# Side-chain changes in a minibinder against an archaeal OB domain protein

The target is an OB domain-containing protein from Candidatus Woesearchaeota archaeon.

Target sequence: MPEDKPNQKRQLAHKARIKELINGKYVKEEGWQPNYIITNNKKQISRVNLIATIVSIPIEQDRNYQSITLDDGTGRISVRSFEQNKIFDNIQIGDVILLIGRPREYGNEIYLLPEILKKIQDKAWIKVREIELRNKKNMIQEDKEKKEVVEEKKEEIVEDIQESTADKVINIIKENDKGEGVDFEEILKQINDEKTINELLKKGELFEVRPGRLKVLE

Starting binder sequence: NSEEREKRFIKILRGIAKELRKFGKSDSEILRAMRELLKDYGVSEKEIIYLIKKALKDKDPDLYEYFLSQ

The two are predicted to dock like this:
Amino acid sequence: MPEDKPNQKRQLAHKARIKELINGKYVKEEGWQPNYIITNNKKQISRVNLIATIVSIPIEQDRNYQSITLDDGTGRISVRSFEQNKIFDNIQIGDVILLIGRPREYGNEIYLLPEILKKIQDKAWIKVREIELRNKKNMIQEDKEKKEVVEEKKEEIVEDIQESTADKVINIIKENDKGEGVDFEEILKQINDEKTINELLKKGELFEVRPGRLKVLE
Amino acid sequence: NSEEREKRFIKILRGIAKELRKFGKSDSEILRAMRELLKDYGVSEKEIIYLIKKALKDKDPDLYEYFLSQ
Repeated sequence: MPEDKPNQKRQLAHKARIKELINGKYVKEEGWQPNYIITNNKKQISRVNLIATIVSIPIEQDRNYQSITLDDGTGRISVRSFEQNKIFDNIQIGDVILLIGRPREYGNEIYLLPEILKKIQDKAWIKVREIELRNKKNMIQEDKEKKEVVEEKKEEIVEDIQESTADKVINIIKENDKGEGVDFEEILKQINDEKTINELLKKGELFEVRPGRLKVLE
Repeated sequence: NSEEREKRFIKILRGIAKELRKFGKSDSEILRAMRELLKDYGVSEKEIIYLIKKALKDKDPDLYEYFLSQ
């Protein structure tokens, strides 16, 4: 049976170099939209196709966590699996592999969740990939000759840069709660921001154990 | 634009043929690699035939004739 995949959808795994990923910006989406990396050339990558060499495999790992490090000559990226699976079976340092995976971020480090991992034993295919990637640059360079467009600004997220007043309110209540909550007027004496307190109550992070006394919901 | 996309594919196909010949790949292996690459980019079968013909006609007559015989 040469093939039998009838309902094959078009699958876009962007062929890229590791530096395009690690120098890009990770974007986390809520709901059912995929997370992605915006590259310096404004491409959005939610699935990637890499050819790279395995340069590190940690000696001992949890059975529910496995990782390897890849290097393609432009950078290094971690590939991490949080499931028991056989994707990393029969590989070793020095293997050249094809990896299809999805970008993720933890601790300001971009890594990949693997979908497919295959060893490449024929070096001809490494050269083919180099040809493909070299010619992608020429098209992008021509399209971006003009200076960038005037930036537009969307003031939708402006006040989550520093430690919030909400965190201060919560800490005050936690430090002063002796089992019956903290008096609302005592909180106001320390943080003169009634609006923040009301928002925390509305969100359910605080509750009134009785009129005028607030407690952190845990 | 479509014209720049076509030029990019033709350049890639020509480079692949040259490099795979250096590695001793047969004509059928080279053509299969070209088709699989274009399929990865979602190119239709009709456009695949067109691009391969255009890439080879004046640059690799032997491979061009082999392709037409298929």

Nothing here was measured: the structures and all effects on binding are computed predictions.

## Step 1: Leu37→Thr

Leu37→Thr, in the binder's second helix, was predicted to be neutral. The leucine had rested against target Glu132, and threonine kept that contact while adding a hydrogen bond. The binder shifted, and its Tyr41 also bonded to the Glu132 backbone. The new bonds may simply have offset the loss of nonpolar surface. The starting design remained the parent.

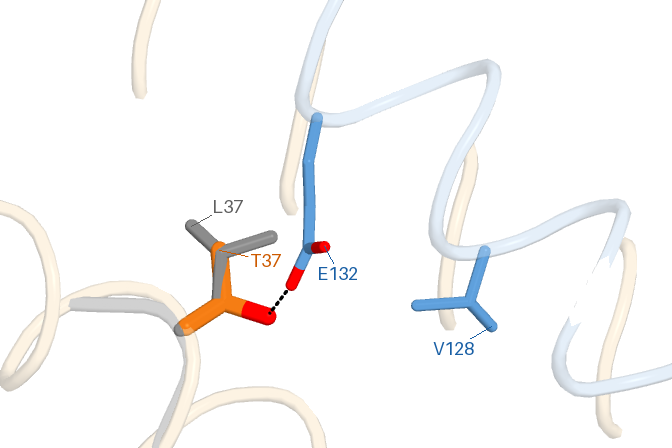
Leu37→Thr beside target Val128 and Glu132, with the old side chain in gray, the new one in orange and target residues in blue. Throughout, dashed lines are the polar contacts of just the one model drawn; the text counts only contacts that most of the models share.

## Step 2: Leu37→Phe and Tyr41→Phe

With Leu37→Phe and Tyr41→Phe in helix 2, the modelled interaction was about as strong as before. Phe37 lay against target Glu132 as leucine had, in a shifted pose. Tyr41 had only grazed target Lys15 and Glu132, and without its hydroxyl it made no lasting contact, so there was probably little to lose. Neither change was kept.

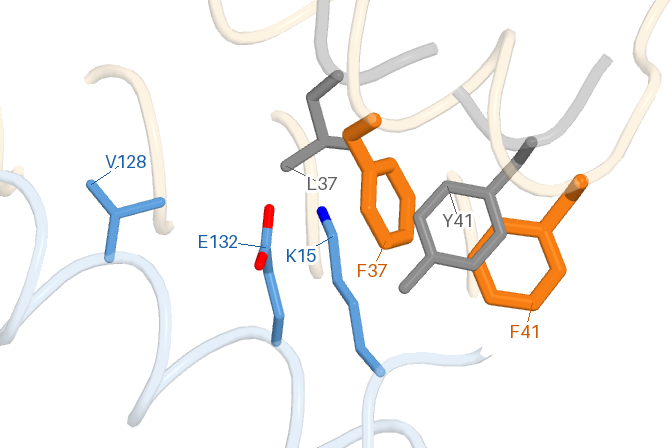
Leu37→Phe and Tyr41→Phe with target Lys15, Val128 and Glu132.

## Step 3: Phe23→Val and Tyr41→Gln

Pairing Phe23→Val with Tyr41→Gln gave a large predicted loss. Phe23, late in helix 1, had covered target Lys123, Ala124 and Lys127, while Tyr41 sat at the margin of the interface. The variant could not be placed reliably, leaving no new contacts to interpret. Removing both rings may have left too little surface to settle the binder, and the parent was retained.

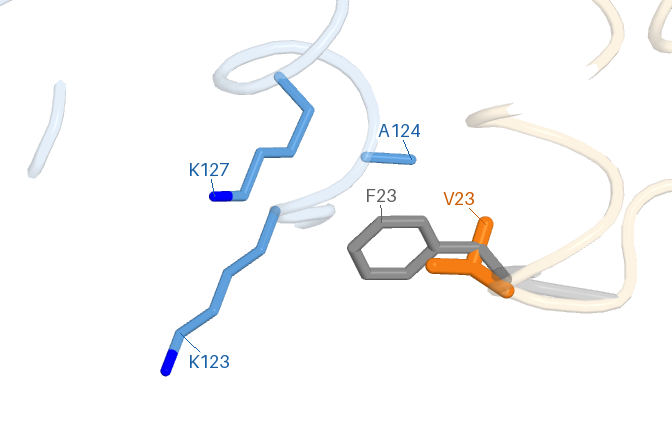
Phe23→Val overlaid on the parent's pose, near target Lys123, Ala124 and Lys127.

## Step 4: Arg8→Met

Arg8→Met, in helix 1, was predicted to be beneficial. Arginine had leaned on target Met139, whereas methionine reached both Met139 and Lys136. The pose adjusted, bringing binder Glu19 against target Lys127. A flexible, uncharged side chain plausibly suits a patch formed by a methionine and a lysine better than another positive charge does. This variant became the parent.

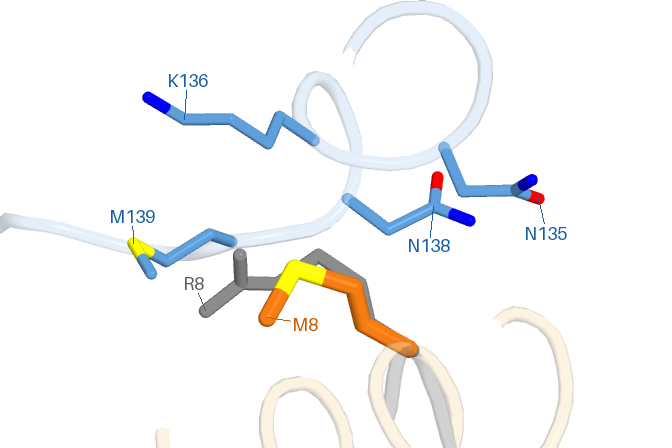
Arg8→Met among target Asn135, Lys136, Asn138 and Met139.

## Step 5: Ile16→Leu

The modelled interaction got weaker with Ile16→Leu, in the middle of helix 1. Both residues packed against target Val128, so the contacts do not explain the difference. Since the two are isomers, the site may be sensitive to where the side chain branches. Isoleucine stayed.

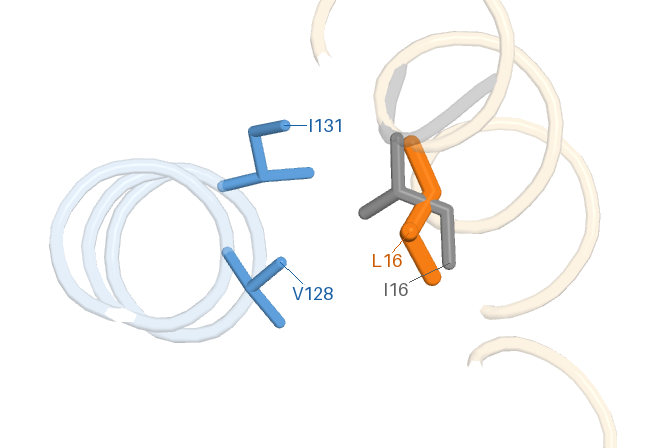
Ile16→Leu facing target Val128 and Ile131.

## Step 6: Phe23→Glu and Ala33→Phe

Phe23→Glu together with Ala33→Phe produced a large predicted gain. Glu23 gave up most of the old ring's packing, only brushing target Ala124 and Lys127. In helix 2, however, Ala33 had touched just target Trp125, and Phe33 spread across Asp122, Ala124, Trp125 and Val128.

As the binder resettled, its Lys11 met target Asn135, Leu20 met Lys127 and Glu36 met Trp125. Better coverage of this largely nonpolar patch is a reasonable explanation, although neither change was tested alone. Both were carried forward.

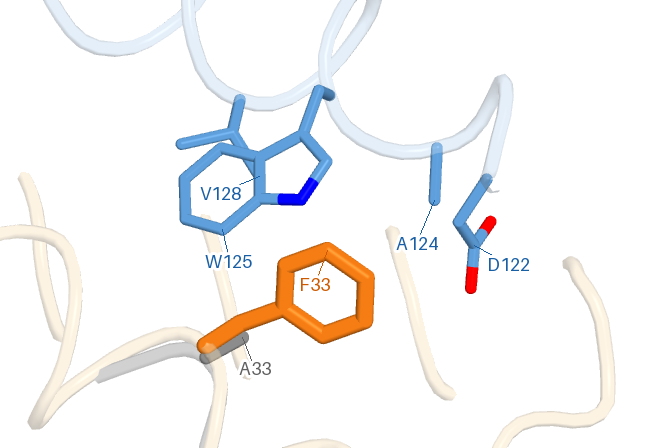
Ala33→Phe against target Asp122, Ala124, Trp125 and Val128.

## Step 7: Glu23→Asp and Leu37→Thr

Glu23→Asp and Leu37→Thr were predicted to be tolerated, with no net gain. Asp23 turned a glancing contact into a salt bridge with target Lys127, and Thr37 added target Val128 to its contact with Glu132. Meanwhile binder Lys11 came away from target Asn135, and Glu19 and Leu20 stopped packing on Lys127. The gains and losses apparently cancelled, and the parent stood.

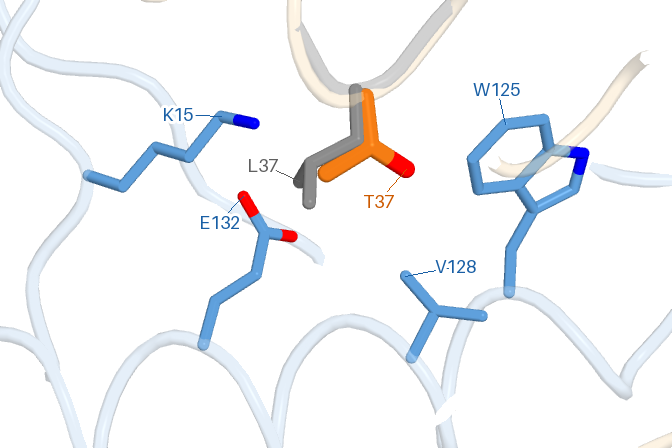
Leu37→Thr with target Lys15, Trp125, Val128 and Glu132.

## Step 8: Ser2→Leu and Phe33→Tyr

The variant carrying Ser2→Leu and Phe33→Tyr was far inferior by the score. Position 2, at the start of helix 1, had no stable contact in either form. Tyr33 kept target Trp125 and Val128 but left Asp122 and Ala124, reaching over to hydrogen-bond with Glu132.

In the shifted pose, binder Glu19 gained a salt bridge to target Lys127, but Asp40 lost its bridge to target Lys15 and Glu36 left Trp125. Accommodating the hydroxyl may have pulled helix 2 out of position, though an effect of Leu2 cannot be excluded. The pair was discarded.

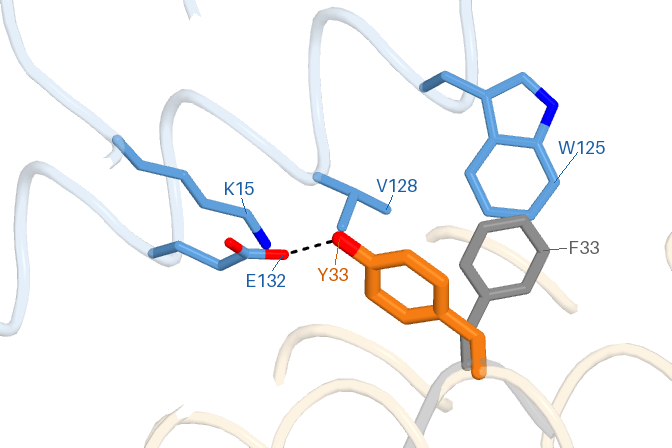
Phe33→Tyr near target Lys15, Trp125, Val128 and Glu132.

## Step 9: Lys11→Arg, Ile12→Arg, Phe33→Tyr and Tyr41→Lys

The combination of Lys11→Arg, Ile12→Arg, Phe33→Tyr and Tyr41→Lys was predicted to be severely damaging. In the parent, Lys11 and Ile12 of helix 1 lay against target Asn135, with Ile12 also on Glu132. Phe33 covered the Trp125 patch, and Tyr41 by now hydrogen-bonded to target Glu132 and touched Met139.

No dependable pose emerged for the variant. Putting charges in place of two packing residues could be costly, but Tyr33 had also featured in the previous loss, so the cause is unresolved. The parent was unchanged.

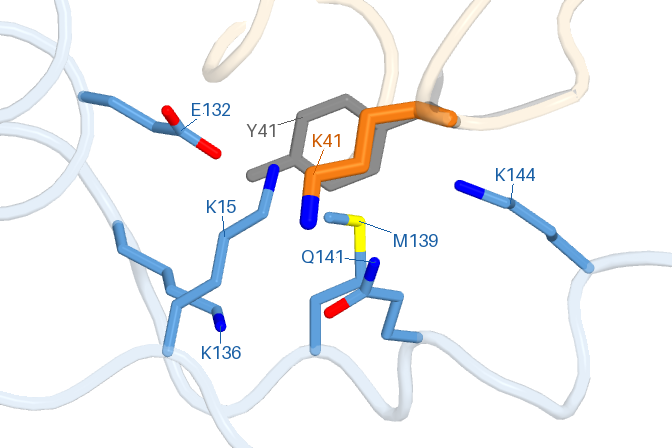
Tyr41→Lys overlaid on the parent's pose, with target residues including Lys15, Glu132, Lys136 and Met139.

## Step 10: Phe9→Leu, Gly15→Asp, Phe33→Ile and Phe67→Leu

With Phe9→Leu, Gly15→Asp, Phe33→Ile and Phe67→Leu, the modelled interaction got stronger. Positions 9 and 67, in helices 1 and 4, made no persistent target contact before or after. Binder Gly15 had scarcely reached target Ile131, but aspartate packed on it, formed a salt bridge with Arg134 and hydrogen-bonded to Asn135. Ile33 kept only Trp125 from the ring's former patch.

The pose moved, giving binder Glu19 salt bridges to target Lys127 and Arg134, while Met8 left Lys136 and Glu4 approached the like-charged Asp143. The new polar network may have outweighed the lost packing, and replacing glycine could also steady the helix, but no change was isolated. All four passed into the new parent.

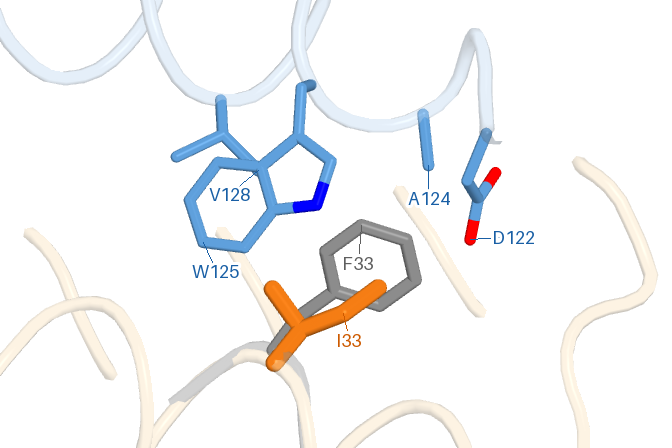
Phe33→Ile beside target Asp122, Ala124, Trp125 and Val128.

## Step 11: Ile16→Arg, Glu23→Asp, Lys25→Leu and Glu36→Gln

A large predicted loss followed Ile16→Arg, Glu23→Asp, Lys25→Leu and Glu36→Gln. Ile16 had packed on target Val128 and Ile131, Glu23 had skimmed Lys127, the loop residue Lys25 had paired with Asp122, and Glu36 had rested on Trp125. The binder adopted a different pose in which none of the four positions held a contact. Arginine at a nonpolar site where even leucine was disfavored is a likely contributor, as is the missing salt bridge. None was kept.

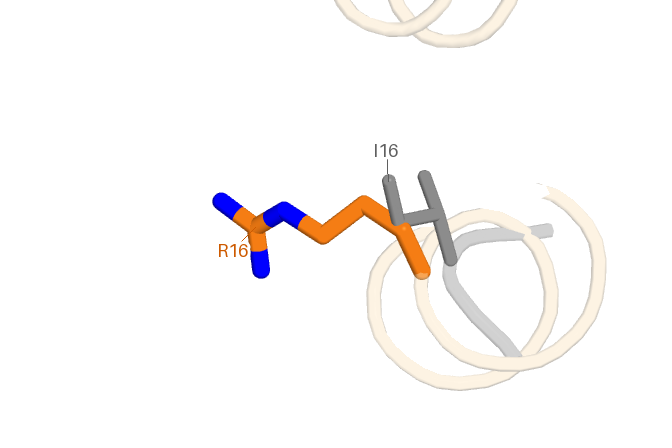
Ile16→Arg, with no target residue close enough to be drawn.

## Step 12: Met8→Gln and Tyr41→Met

Met8→Gln with Tyr41→Met was predicted to be strongly deleterious. Met8 had packed on target Met139, and Tyr41 had both packed on and hydrogen-bonded to Glu132. Neither replacement kept a hold on the target, and as the binder moved, its Ile12 also lost target Ile131. Glutamine is more polar than methionine, and methionine offers neither ring nor hydroxyl, so both swaps may have loosened this end of the interface. The parent was retained.

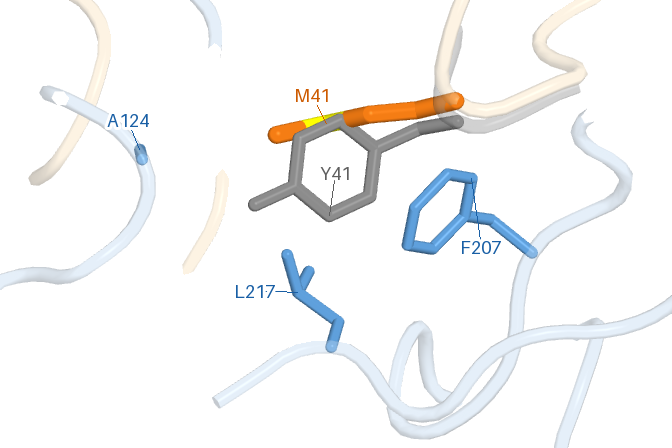
Tyr41→Met, shown with target Ala124, Phe207 and Leu217.

## Step 13: Arg5→Thr

Arg5→Thr, early in helix 1, left the predicted binding essentially unchanged. Arginine had only just reached target Met139, and threonine made no regular contact. Elsewhere, binder Leu20 picked up target Ala124. Position 5 seems too peripheral to matter much, and the change was not adopted.

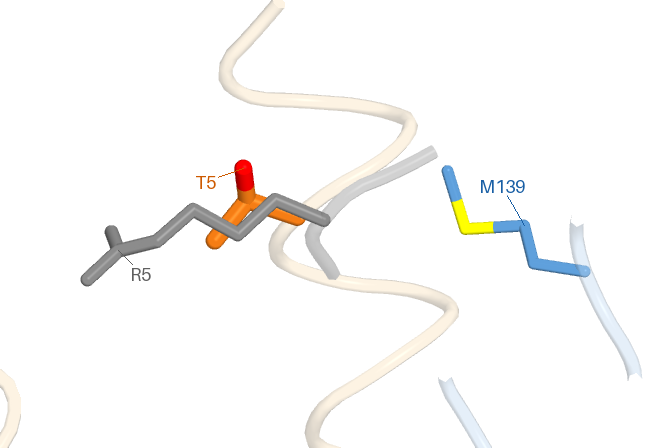
Arg5→Thr near target Met139.

## Step 14: Glu4→Asn, Glu23→Ile, Ile33→Phe and Glu36→Tyr

Together, Glu4→Asn, Glu23→Ile, Ile33→Phe and Glu36→Tyr were predicted to be neutral. Asn4 touched target Met139, giving up both a salt bridge to Lys146 and an unfavorable approach to Asp143. Ile23 packed on target Ala124, Phe33 recovered its broad patch around Trp125, and Tyr36 lay on Trp125 as glutamate had. However, binder Glu19 lost its bridge to target Lys127, and Leu37 left Trp125. Extra packing seems to have been traded for other contacts, and the parent stayed.

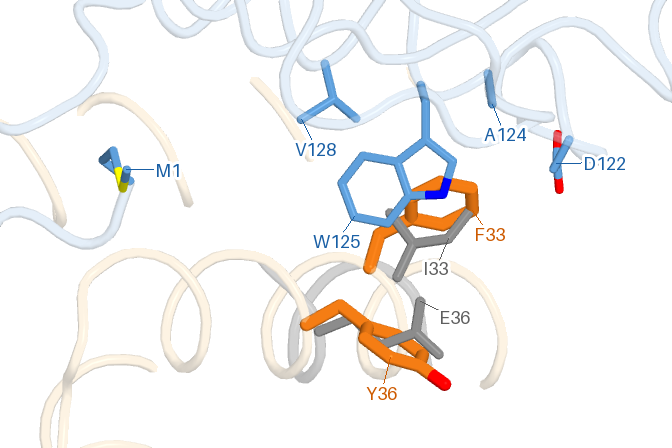
Ile33→Phe and Glu36→Tyr with target Met1, Asp122, Ala124, Trp125 and Val128.

## Step 15: Glu4→Lys, Arg5→Asn, Glu23→Asp and Asp40→Leu

Glu4→Lys, Arg5→Asn, Glu23→Asp and Asp40→Leu made the design inferior by the score. Lys4 paired with target Asp143 in place of the old bridge to Lys146, Asp23 paired with Lys127, and Asn5 lost a marginal contact with Met139. In helix 2, Leu40 packed on target Trp125, relieving the charge conflict with Glu132 but forfeiting the salt bridge to target Lys15. That bridge may have been worth more than the additions, though the contacts give no clear answer. The set was dropped.

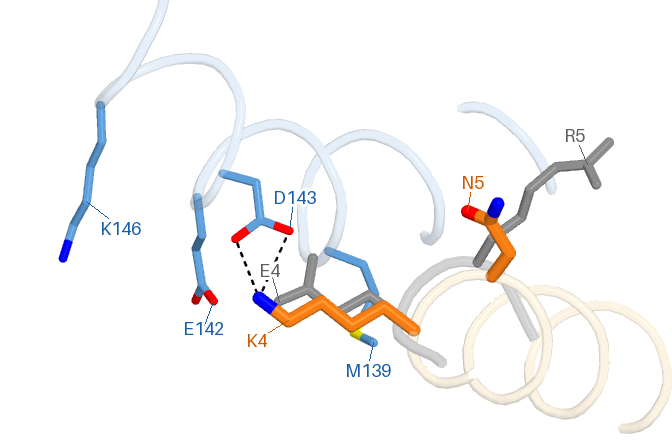
Glu4→Lys and Arg5→Asn beside target Met139, Glu142, Asp143 and Lys146.

## Step 16: Asp15→Glu and Ile33→Trp

The modelled interaction weakened with Asp15→Glu and Ile33→Trp. Binder Glu15 reproduced the aspartate's contacts with target Ile131, Arg134 and Asn135, and Trp33 added Ala124 and Val128 to the contact with Trp125. Yet the pose shifted, costing binder Glu19 its bridge to target Arg134 and Leu20 its packing on Lys127. Either of the larger side chains could have nudged helix 1 out of place. Neither was carried forward.

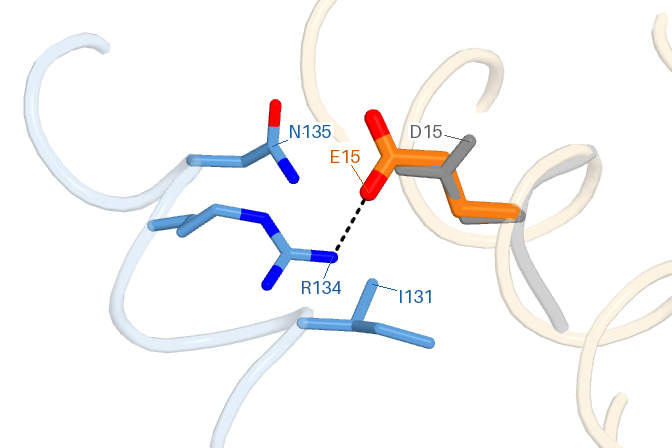
Asp15→Glu against target Ile131, Arg134 and Asn135.

## Step 17: Glu4→Met, Ile12→Ala, Lys25→Asn and Asp40→Gln

Glu4→Met, Ile12→Ala, Lys25→Asn and Asp40→Gln brought a predicted loss. Met4 and Asn25 gave up salt bridges to target Lys146 and Asp122 for faint contacts with Met139 and Ala124. Ala12 hardly reached the surface that isoleucine had covered across target Ile131, Glu132 and Asn135. Gln40 reduced the bridge with target Lys15 to a hydrogen bond, and binder Glu19 lost its bridge to Lys127. The cost was probably shared between thinner packing and fewer charge pairs, and the parent was kept.

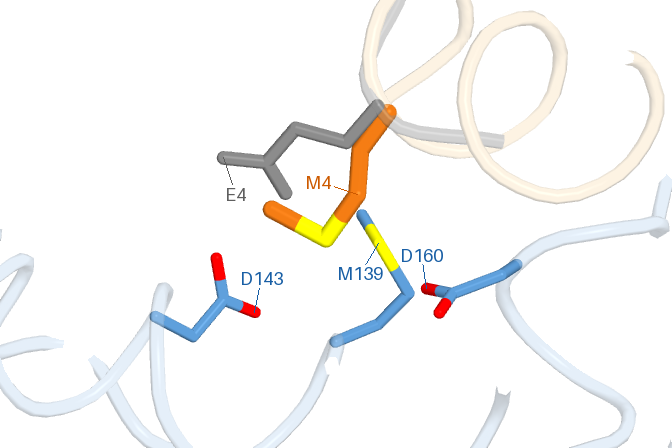
Glu4→Met with target Met139, Asp143 and Asp160.

## The resulting design

The best design overall was the one from step 10, far superior to the start by the score and with a confidently predicted interface. Its net changes were Arg8→Met, Phe9→Leu, Gly15→Asp, Phe23→Glu, Ala33→Ile and Phe67→Leu.

Final binder sequence: NSEEREKMLIKILRDIAKELRKEGKSDSEILRIMRELLKDYGVSEKEIIYLIKKALKDKDPDLYEYLLSQ

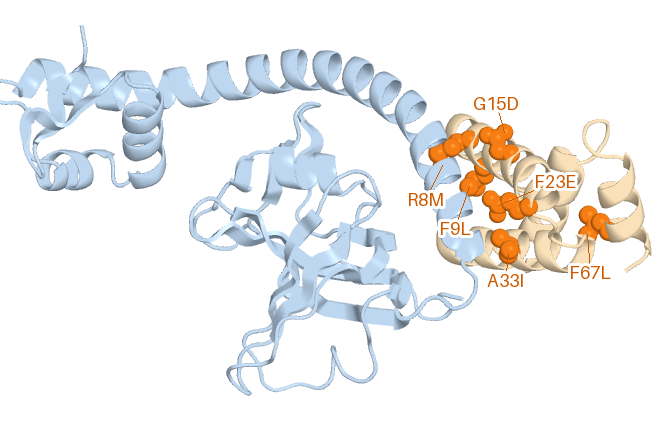
The final complex, with the target in pale blue, the binder in pale orange and the side chains that differ from the start as orange spheres.

## What the predictions favor for this target

The predictions favor two binder helices laid along the target's helical stretch from Ala124 to Lys146, with nonpolar packing down the middle. Helix 1 supplies Met8 against target Met139, Ile12 against Ile131 and Asn135, and Ile16 against Val128 and Ile131. The preferences for Met8 over arginine and Ile16 over leucine are the firmest, since each was tested alone. In helix 2, position 33 appears to want isoleucine or phenylalanine against target Trp125, and Tyr41 is worth keeping for its hydrogen bond to Glu132.

Around this core, the favored charges complement the target's. Binder Asp15 and Glu19 face target Arg134, with Glu19 also reaching Lys127. Binder Lys25 and Arg32 face target Asp122, and Asp40 faces target Lys15. Positions 5, 23 and 37 look more permissive.

Designs with arginine at 12 or 16, alanine at 12, tyrosine or tryptophan at 33, a non-aromatic residue at 41, or no charge at 25 or 40 all fared worse. These came in combinations, so each is only a suspect. The predictions also caution against adding contacts at the expense of those already in place, since several variants gained a bond or a broader footprint and were no better for it.